The target is an aromatic ring hydroxylase, and the sequence modelled here may be only one domain of it. The binder is a nanobody, a single antibody domain that contacts its target mainly through three loops, CDR1 to CDR3. Both structures and binding outcomes in what follows are calculated, and nothing has been measured at the bench. Residues are numbered sequentially along each chain, not by an antibody numbering scheme.

Target sequence: MITTKEDLIPLFKQVEDPELHIDVWTLGLIYEYDIDQEKNVKVKMTFTTPFCPYGPELVDRIKDKIADAGGKTLDIEVTFDPPWQPSEELREMMGM

Starting nanobody sequence: EVQLAESGGGLVEPGGSLRLSCAASGRVNSDTILGWGRQAPGKQRELVATIWYDGLSAYVDSVKGRFTISRDNAKNTVYLQMNSLKPEDTAVYYCNAVTYYGGHVEDDSWGQGTQVTVSS

In the starting model, the nanobody sits over a largely nonpolar patch of the target. The patch is built from loop residues F47, P50, F51, C52, P53 and F80, with G55, P56 and V59 on a neighbouring helix. The binder's I33, N96, V98 and Y100 all lie against the target's F51, while its L47 and T50 reach both F51 and F80. From CDR2, the binder's W52 and L56 cover the target's F47 and P56, and W52 also hydrogen-bonds to the backbone of C52. Beside them, D54 rests on P56. One edge is more polar: the backbone of the binder's Y59 pairs with the target's V78 and F80, D61 forms a salt bridge with K44, and K64 forms one with E77. D61 also lies close to the target's acidic E77 and D81, a less comfortable arrangement.

### Mutant 1: A58→Y + V98→I

A58→Y + V98→I, when placed in the parent sequence, is predicted to shift binding to the target unfavorably, and by a large margin. In the parent sequence, the binder's A58 (CDR2) lies against the target's V78 and F80, and its V98 (CDR3) against F51. The mutant yields no dependable placement on the target, so its new contacts cannot be read. Tyrosine is far bulkier than alanine, and crowding is a plausible cause, but the two replacements came together and neither can be blamed alone. The parent sequence is unchanged.

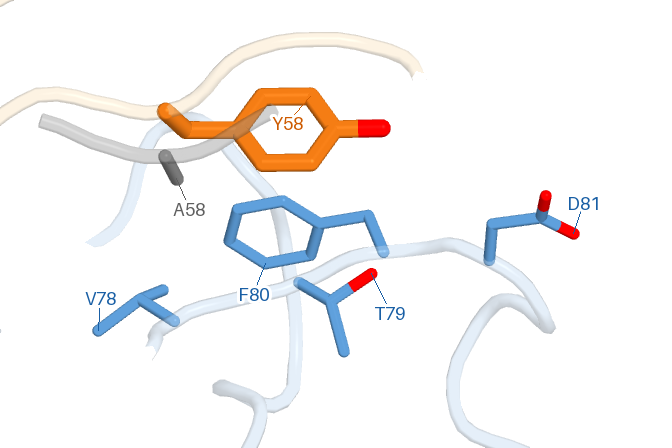
Close-up of A58→Y with the target's V78, T79, F80 and D81; the old side chain is gray, the new one orange and the target's residues blue. The close-ups each come from a single predicted structure, whose polar contacts are dashed; the text goes by what most predictions agree on, which may be fewer bonds.

### Mutant 2: D54→N

Predicted affinity for D54→N: an improvement over the parent sequence. The binder's residue 54, in CDR2, rests on the target's P56 both before and after the replacement. Elsewhere, the binder's W52 gains contact with the target's C52. Asparagine is close to aspartate in size but carries no charge, which may suit a nonpolar neighbour such as proline better. N54 is carried forward into the parent sequence.

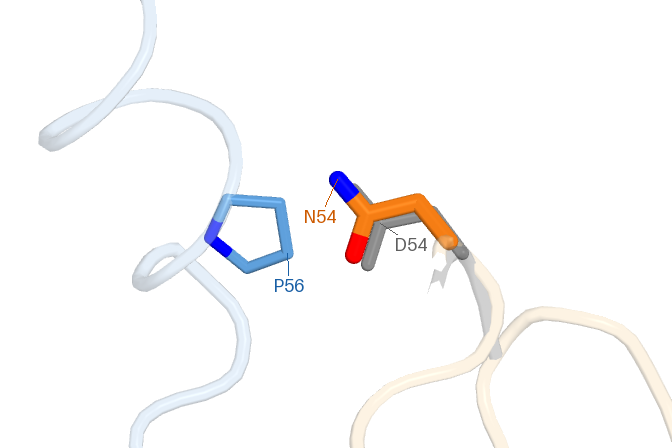
Close-up of D54→N beside the target's P56.

### Mutant 3: S57→N + Y100→F

Assessed computationally, the S57→N + Y100→F mutant receives a predicted verdict of detrimental. The binder's S57 (CDR2) only grazes the target's V78, and N57 does the same. In CDR3, Y100 lies against the target's F51 and P53 and hydrogen-bonds through its side chain to the backbone of F51. F100 keeps both nonpolar contacts but, lacking the hydroxyl, loses that bond. The binder's W52 also loses its contact with C52. The missing hydrogen bond may contribute, but the pairing leaves the share of each replacement unknown. The parent sequence keeps S57 and Y100.

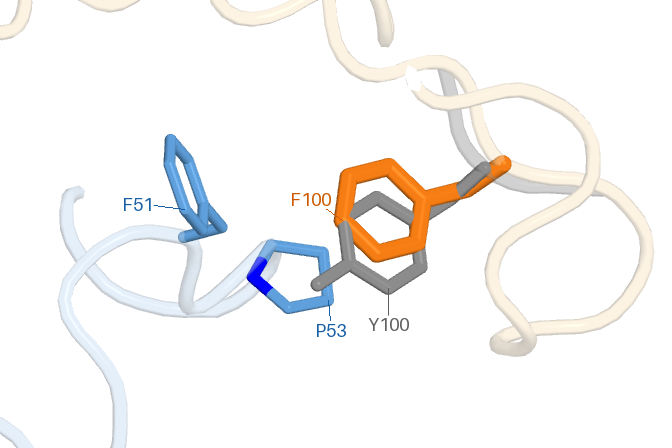
Close-up of Y100→F with the target's F51 and P53.

### Mutant 4: N54→W

The likely effect of N54→W is that binding gets much weaker, according to the prediction. N54 is the CDR2 residue that rests on the target's P56. With tryptophan there, the model no longer settles on a trustworthy arrangement of the two proteins, and no replacement contacts can be described. Tryptophan is much larger than asparagine, so a plausible reading is that the space beside P56 cannot take the added bulk. N54 stays in the parent sequence.

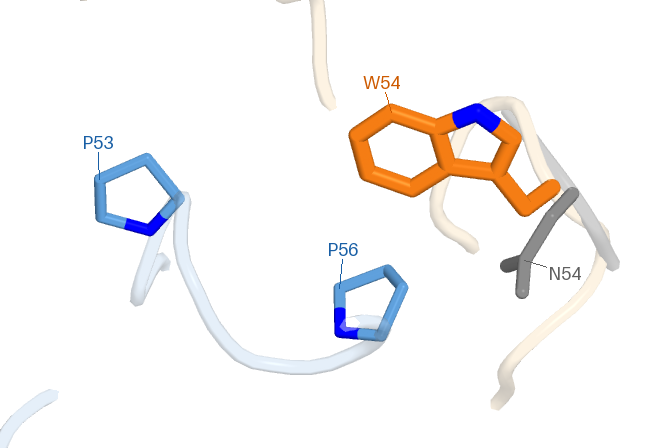
Close-up of N54→W, laid onto the earlier design's pose, with the target's P53 and P56.

### Mutant 5: L56→V

In this model, L56→V is predicted to render the binder far less sticky toward the target. The binder's L56, in CDR2, touches the target's F47, G55, P56 and V59, bridging the loop and the helix. The valine mutant has no reliable bound arrangement from which to read contacts. Valine is also nonpolar but smaller, so it probably fills this nonpolar site less completely. The parent sequence keeps L56.

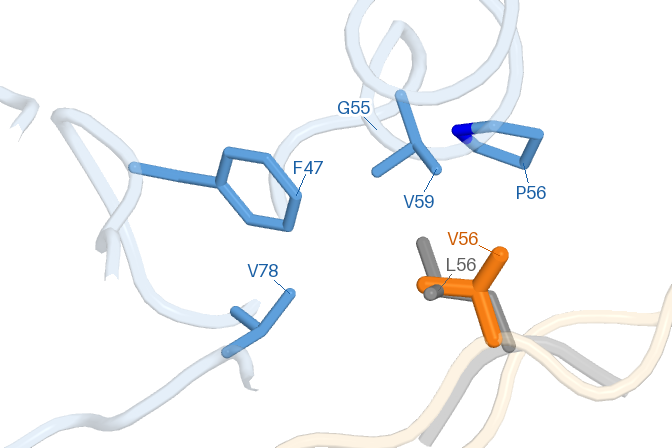
Close-up of L56→V with the target's F47, G55, P56, V59 and V78.

### Mutant 6: L56→N

L56→N, when placed in the parent sequence, is predicted to shift binding to the target strongly and unfavorably. The same contacts are at stake: the binder's L56 against the target's F47, G55, P56 and V59. Again the prediction offers no firm position for the mutant. Asparagine is close to leucine in size but polar, and burying its amide among nonpolar groups is a likely cost. L56 remains in the parent sequence.

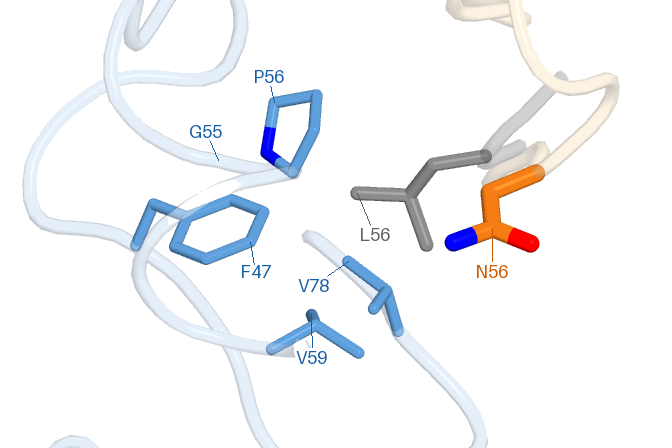
Close-up of L56→N with the target's F47, G55, P56, V59 and V78.

### Mutant 7: W52→V

Predicted affinity for W52→V: a steep decline from the parent sequence. The binder's W52, in CDR2, lies against the target's F47, C52 and P56, and its side chain hydrogen-bonds to the backbone of C52. The valine mutant finds no convincing placement. Valine has neither the broad aromatic surface nor any side-chain group able to hydrogen-bond, so both kinds of contact are probably missed. The parent sequence retains W52.

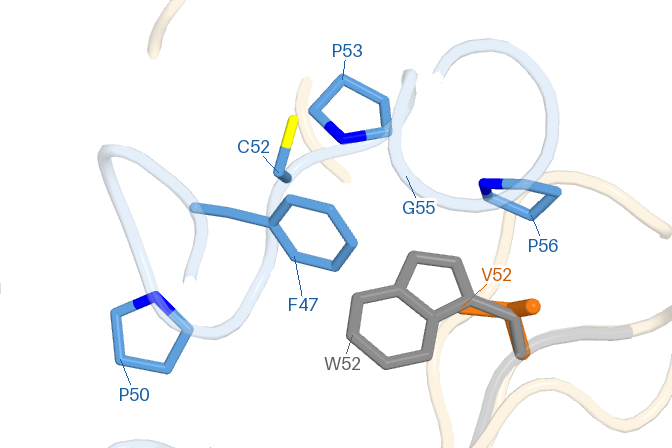
Close-up of W52→V, laid onto the earlier design's pose, with the target's F47, P50, C52, P53, G55 and P56.

### Mutant 8: Y59→R

Assessed computationally, the Y59→R mutant receives a predicted verdict of beneficial. In the parent sequence, the binder's Y59, at the end of CDR2, contributes a backbone-to-backbone hydrogen bond with the target's F80. R59 keeps that bond, adds a backbone hydrogen bond to T79, and lies against E77 while forming a salt bridge with it. The gain probably reflects the pairing of a positive side chain with a negative one. R59 is carried forward into the parent sequence.

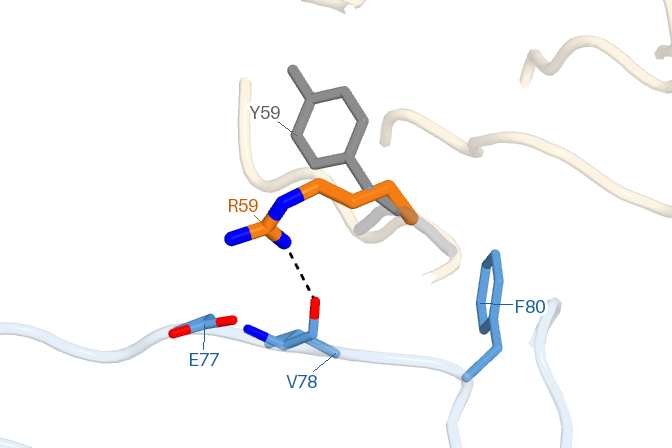
Close-up of Y59→R with the target's E77, V78 and F80.

### Mutant 9: Y100→D

The likely effect of Y100→D is that binding gets neither stronger nor weaker, according to the prediction. The binder's Y100, in CDR3, touches the target's F51 and P53 and hydrogen-bonds to the backbone of F51. D100 keeps only the contact with P53. The contacts alone would suggest a loss, and they do not explain why none is predicted. The parent sequence keeps Y100.

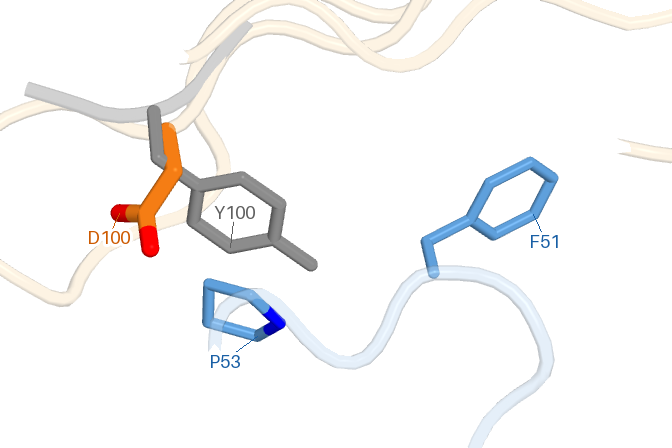
Close-up of Y100→D with the target's F51 and P53.

### Mutant 10: S57→L

In this model, S57→L is predicted to render the binder less sticky toward the target. The binder's residue 57 (CDR2) merely brushes the target's V78, whether it is serine or leucine. The recorded change lies two positions along, where the binder's R59 loses both its packing and its salt bridge with the target's E77. Losing that charge pairing may account for the decline, perhaps because the larger leucine disturbs its surroundings. S57 stays in the parent sequence.

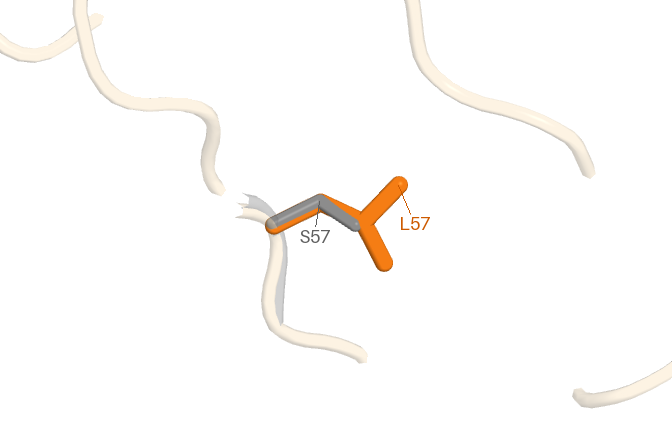
Close-up of S57→L, where no target residue is close enough to be drawn.

### Mutant 11: Y100→A

Y100→A, when placed in the parent sequence, is predicted to leave binding to the target where it was. Alanine removes most of the side chain: A100 still meets the target's P53, but the contact with F51 and the hydrogen bond to its backbone are gone. The binder's N96, also in CDR3, loses its own contact with F51. Why these losses carry no predicted cost is not evident from the contacts. Y100 remains in the parent sequence.

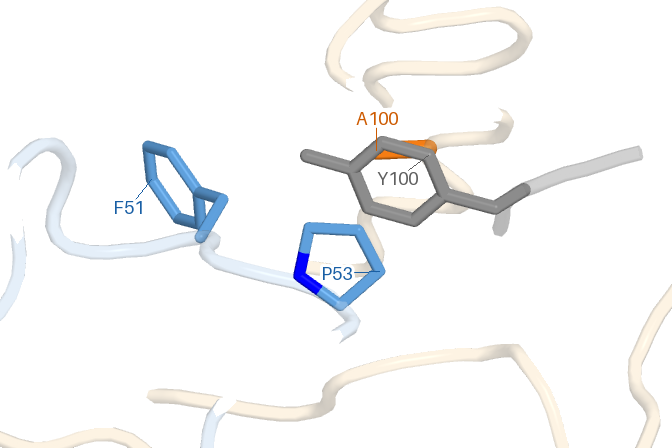
Close-up of Y100→A with the target's F51 and P53.

### Mutant 12: Y100→L

Predicted affinity for Y100→L: a decline from the parent sequence. L100 keeps contact with the target's P53 but gives up Y100's contact with F51 and the hydrogen bond to that residue's backbone. The binder's N96 again loses F51. These are the same recorded changes as with alanine, so the contacts do not explain why leucine fares worse. The parent sequence keeps Y100.

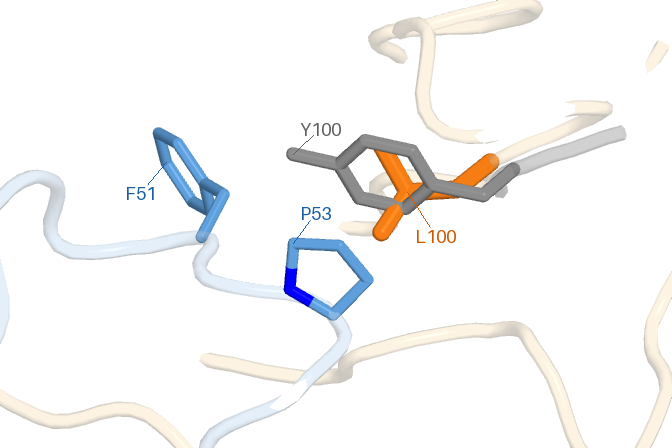
Close-up of Y100→L with the target's F51 and P53.

### Mutant 13: A58→G + D108→E

Assessed computationally, the A58→G + D108→E mutant receives a predicted verdict of beneficial. The binder's A58 lies against the target's V78 and F80, whereas G58 only grazes them. Residue 108, in CDR3, has no steady target contact as either aspartate or glutamate. The binder's T50 gains packing on the target's P50 and a side-chain hydrogen bond to its backbone, and W52 also reaches P50. Against this, R59 loses its backbone hydrogen bond to T79, V60 its contact with F80, and K64 its packing on E77. The smaller glycine may let CDR2 settle differently, but the credit cannot be divided between the replacements. G58 and E108 are both carried forward into the parent sequence.

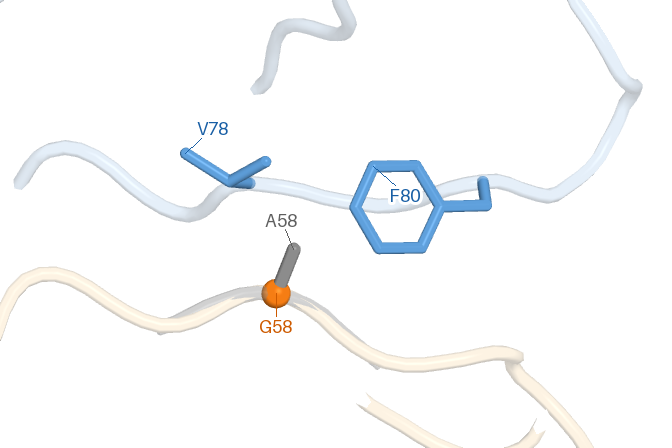
Close-up of A58→G with the target's V78 and F80.

### Mutant 14: S57→T

The likely effect of S57→T is that binding gets neither stronger nor weaker, according to the prediction. Threonine retains serine's hydroxyl and adds one methyl group. Like S57, T57 makes only marginal contact with the target's V78, and nothing else at the interface is recorded as changing. So small a change at so lightly used a position plausibly has little effect. The parent sequence keeps S57.

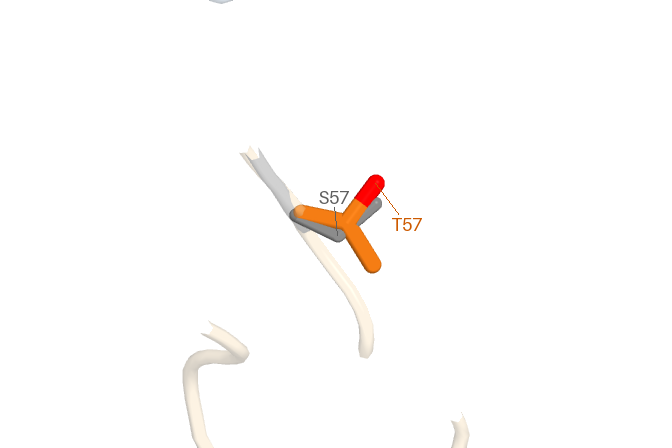
Close-up of S57→T, where no target residue is close enough to be drawn.

### Mutant 15: S57→L

In this model, S57→L is predicted to render the binder less sticky toward the target. The replacement has been seen before, but the parent sequence now carries G58 and E108. L57 still has only a glancing contact with the target's V78. Nearby, the binder's T50 loses its packing on P50 and its hydrogen bond to that residue's backbone, and R59 loses its packing on E77. As before, the bulk of leucine may unsettle its neighbours in CDR2. S57 remains in the parent sequence.

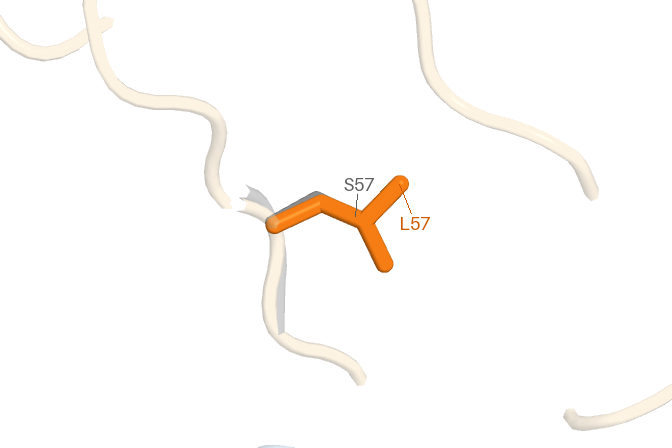
Close-up of S57→L in the newer parent sequence, where no target residue is close enough to be drawn.

### Mutant 16: T50→V + W52→I

T50→V + W52→I, when placed in the parent sequence, is predicted to shift binding to the target unfavorably, and by a large margin. The binder's T50 lies against the target's P50, F51 and F80 and hydrogen-bonds to the backbone of P50. W52 covers F47, P50 and P56 and hydrogen-bonds to the backbone of C52. The mutant has no credible bound arrangement. Neither valine nor isoleucine can form these side-chain hydrogen bonds, a likely part of the cost. W52→V alone also fared far worse, but the share of T50→V remains unknown. The parent sequence keeps T50 and W52.

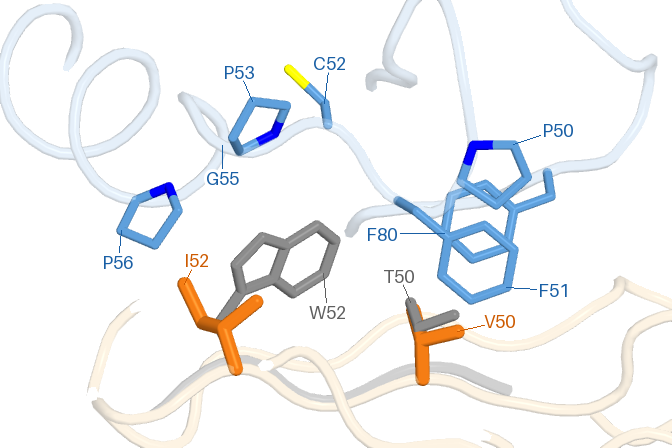
Close-up of W52→I and T50→V, laid onto the earlier design's pose, with the target's P50, F51, C52, P53, G55, P56 and F80.

### Mutant 17: R59→L

Predicted affinity for R59→L: a steep decline from the parent sequence. The binder's R59 forms a salt bridge with the target's E77, packs on it, and hydrogen-bonds to T79 and F80. L59 only skims V78, T79 and F80. The binder's K64 gains packing on E77, while T50 loses its packing on P50 and its hydrogen bond there. Leucine carries no charge to pair with E77, which is probably a substantial part of the loss. R59 stays in the parent sequence.

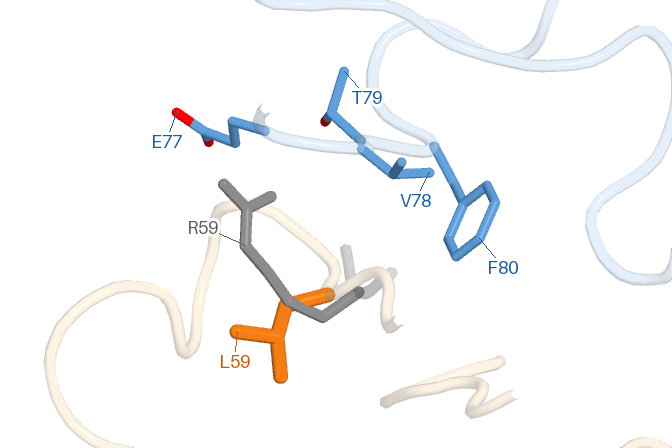
Close-up of R59→L with the target's E77, V78, T79 and F80.

### Mutant 18: I33→T

Assessed computationally, the I33→T mutant receives a predicted verdict of detrimental. The binder's I33, in CDR1, lies against the target's F51, and T33 still does. W52 even gains contact with F51. Threonine is smaller and more polar than isoleucine, so it probably makes a poorer nonpolar partner for the phenylalanine ring. The parent sequence keeps I33.

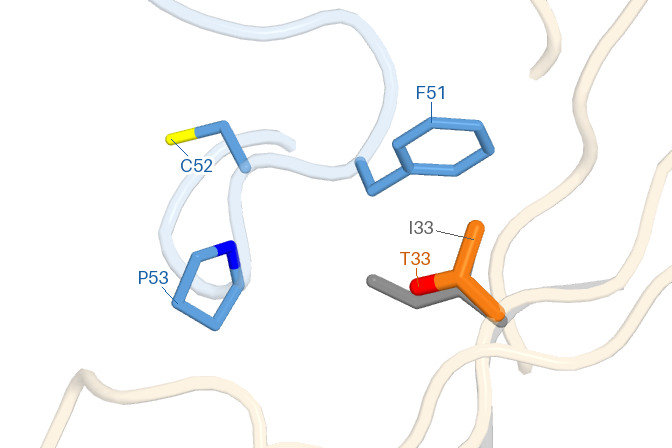
Close-up of I33→T with the target's F51, C52 and P53.

### The final design and what the target asks for

The best design overall is the parent sequence left after the last mutant. It differs from the starting nanobody by D54→N, A58→G, Y59→R and D108→E, and is predicted to bind far better.

Final nanobody sequence: EVQLAESGGGLVEPGGSLRLSCAASGRVNSDTILGWGRQAPGKQRELVATIWYNGLSGRVDSVKGRFTISRDNAKNTVYLQMNSLKPEDTAVYYCNAVTYYGGHVEDESWGQGTQVTVSS

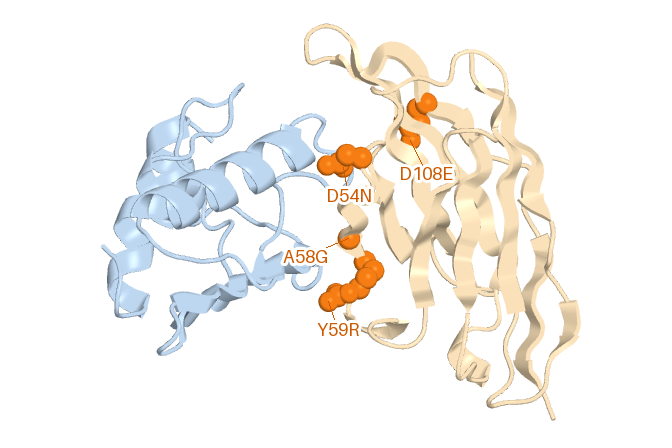
The whole final complex, with the target pale blue, the binder pale orange and the side chains that differ from the start shown as orange spheres.

The predictions favor a binder that meets this target with a nonpolar centre and a charged edge. At the centre, position 56 calls for leucine: both the smaller valine and the polar asparagine are predicted to be very costly. Position 52 calls for tryptophan, which combines aromatic surface with a hydrogen bond to the backbone of the target's C52. Position 33 favors isoleucine over threonine against the target's F51. T50 makes useful-looking contacts with the target's P50, F51 and F80, but its own importance has not been isolated.

At the edge, position 59 calls for a positive side chain facing the target's E77: arginine is predicted to be better than tyrosine and much better than leucine. Position 54, beside the target's P56, favors a modest, uncharged side chain, with asparagine ahead of aspartate and tryptophan far behind.

Some positions matter more for what they disturb than for what they touch. At 57, serine and threonine are predicted to be equivalent, while leucine is worse in both settings tried; asparagine was tested only alongside Y100→F. Position 58 appears to favor a small residue, but glycine and tyrosine were each tried together with a second replacement, so that lesson stays tentative.

Position 100 is more forgiving. Aspartate and alanine are predicted to match tyrosine despite losing contacts, yet leucine is worse, for reasons the contacts do not reveal. For this target, then, the predictions advise against shrinking or polarizing the nonpolar centre, removing the positive charge opposite E77, or adding bulk at positions 54 and 57.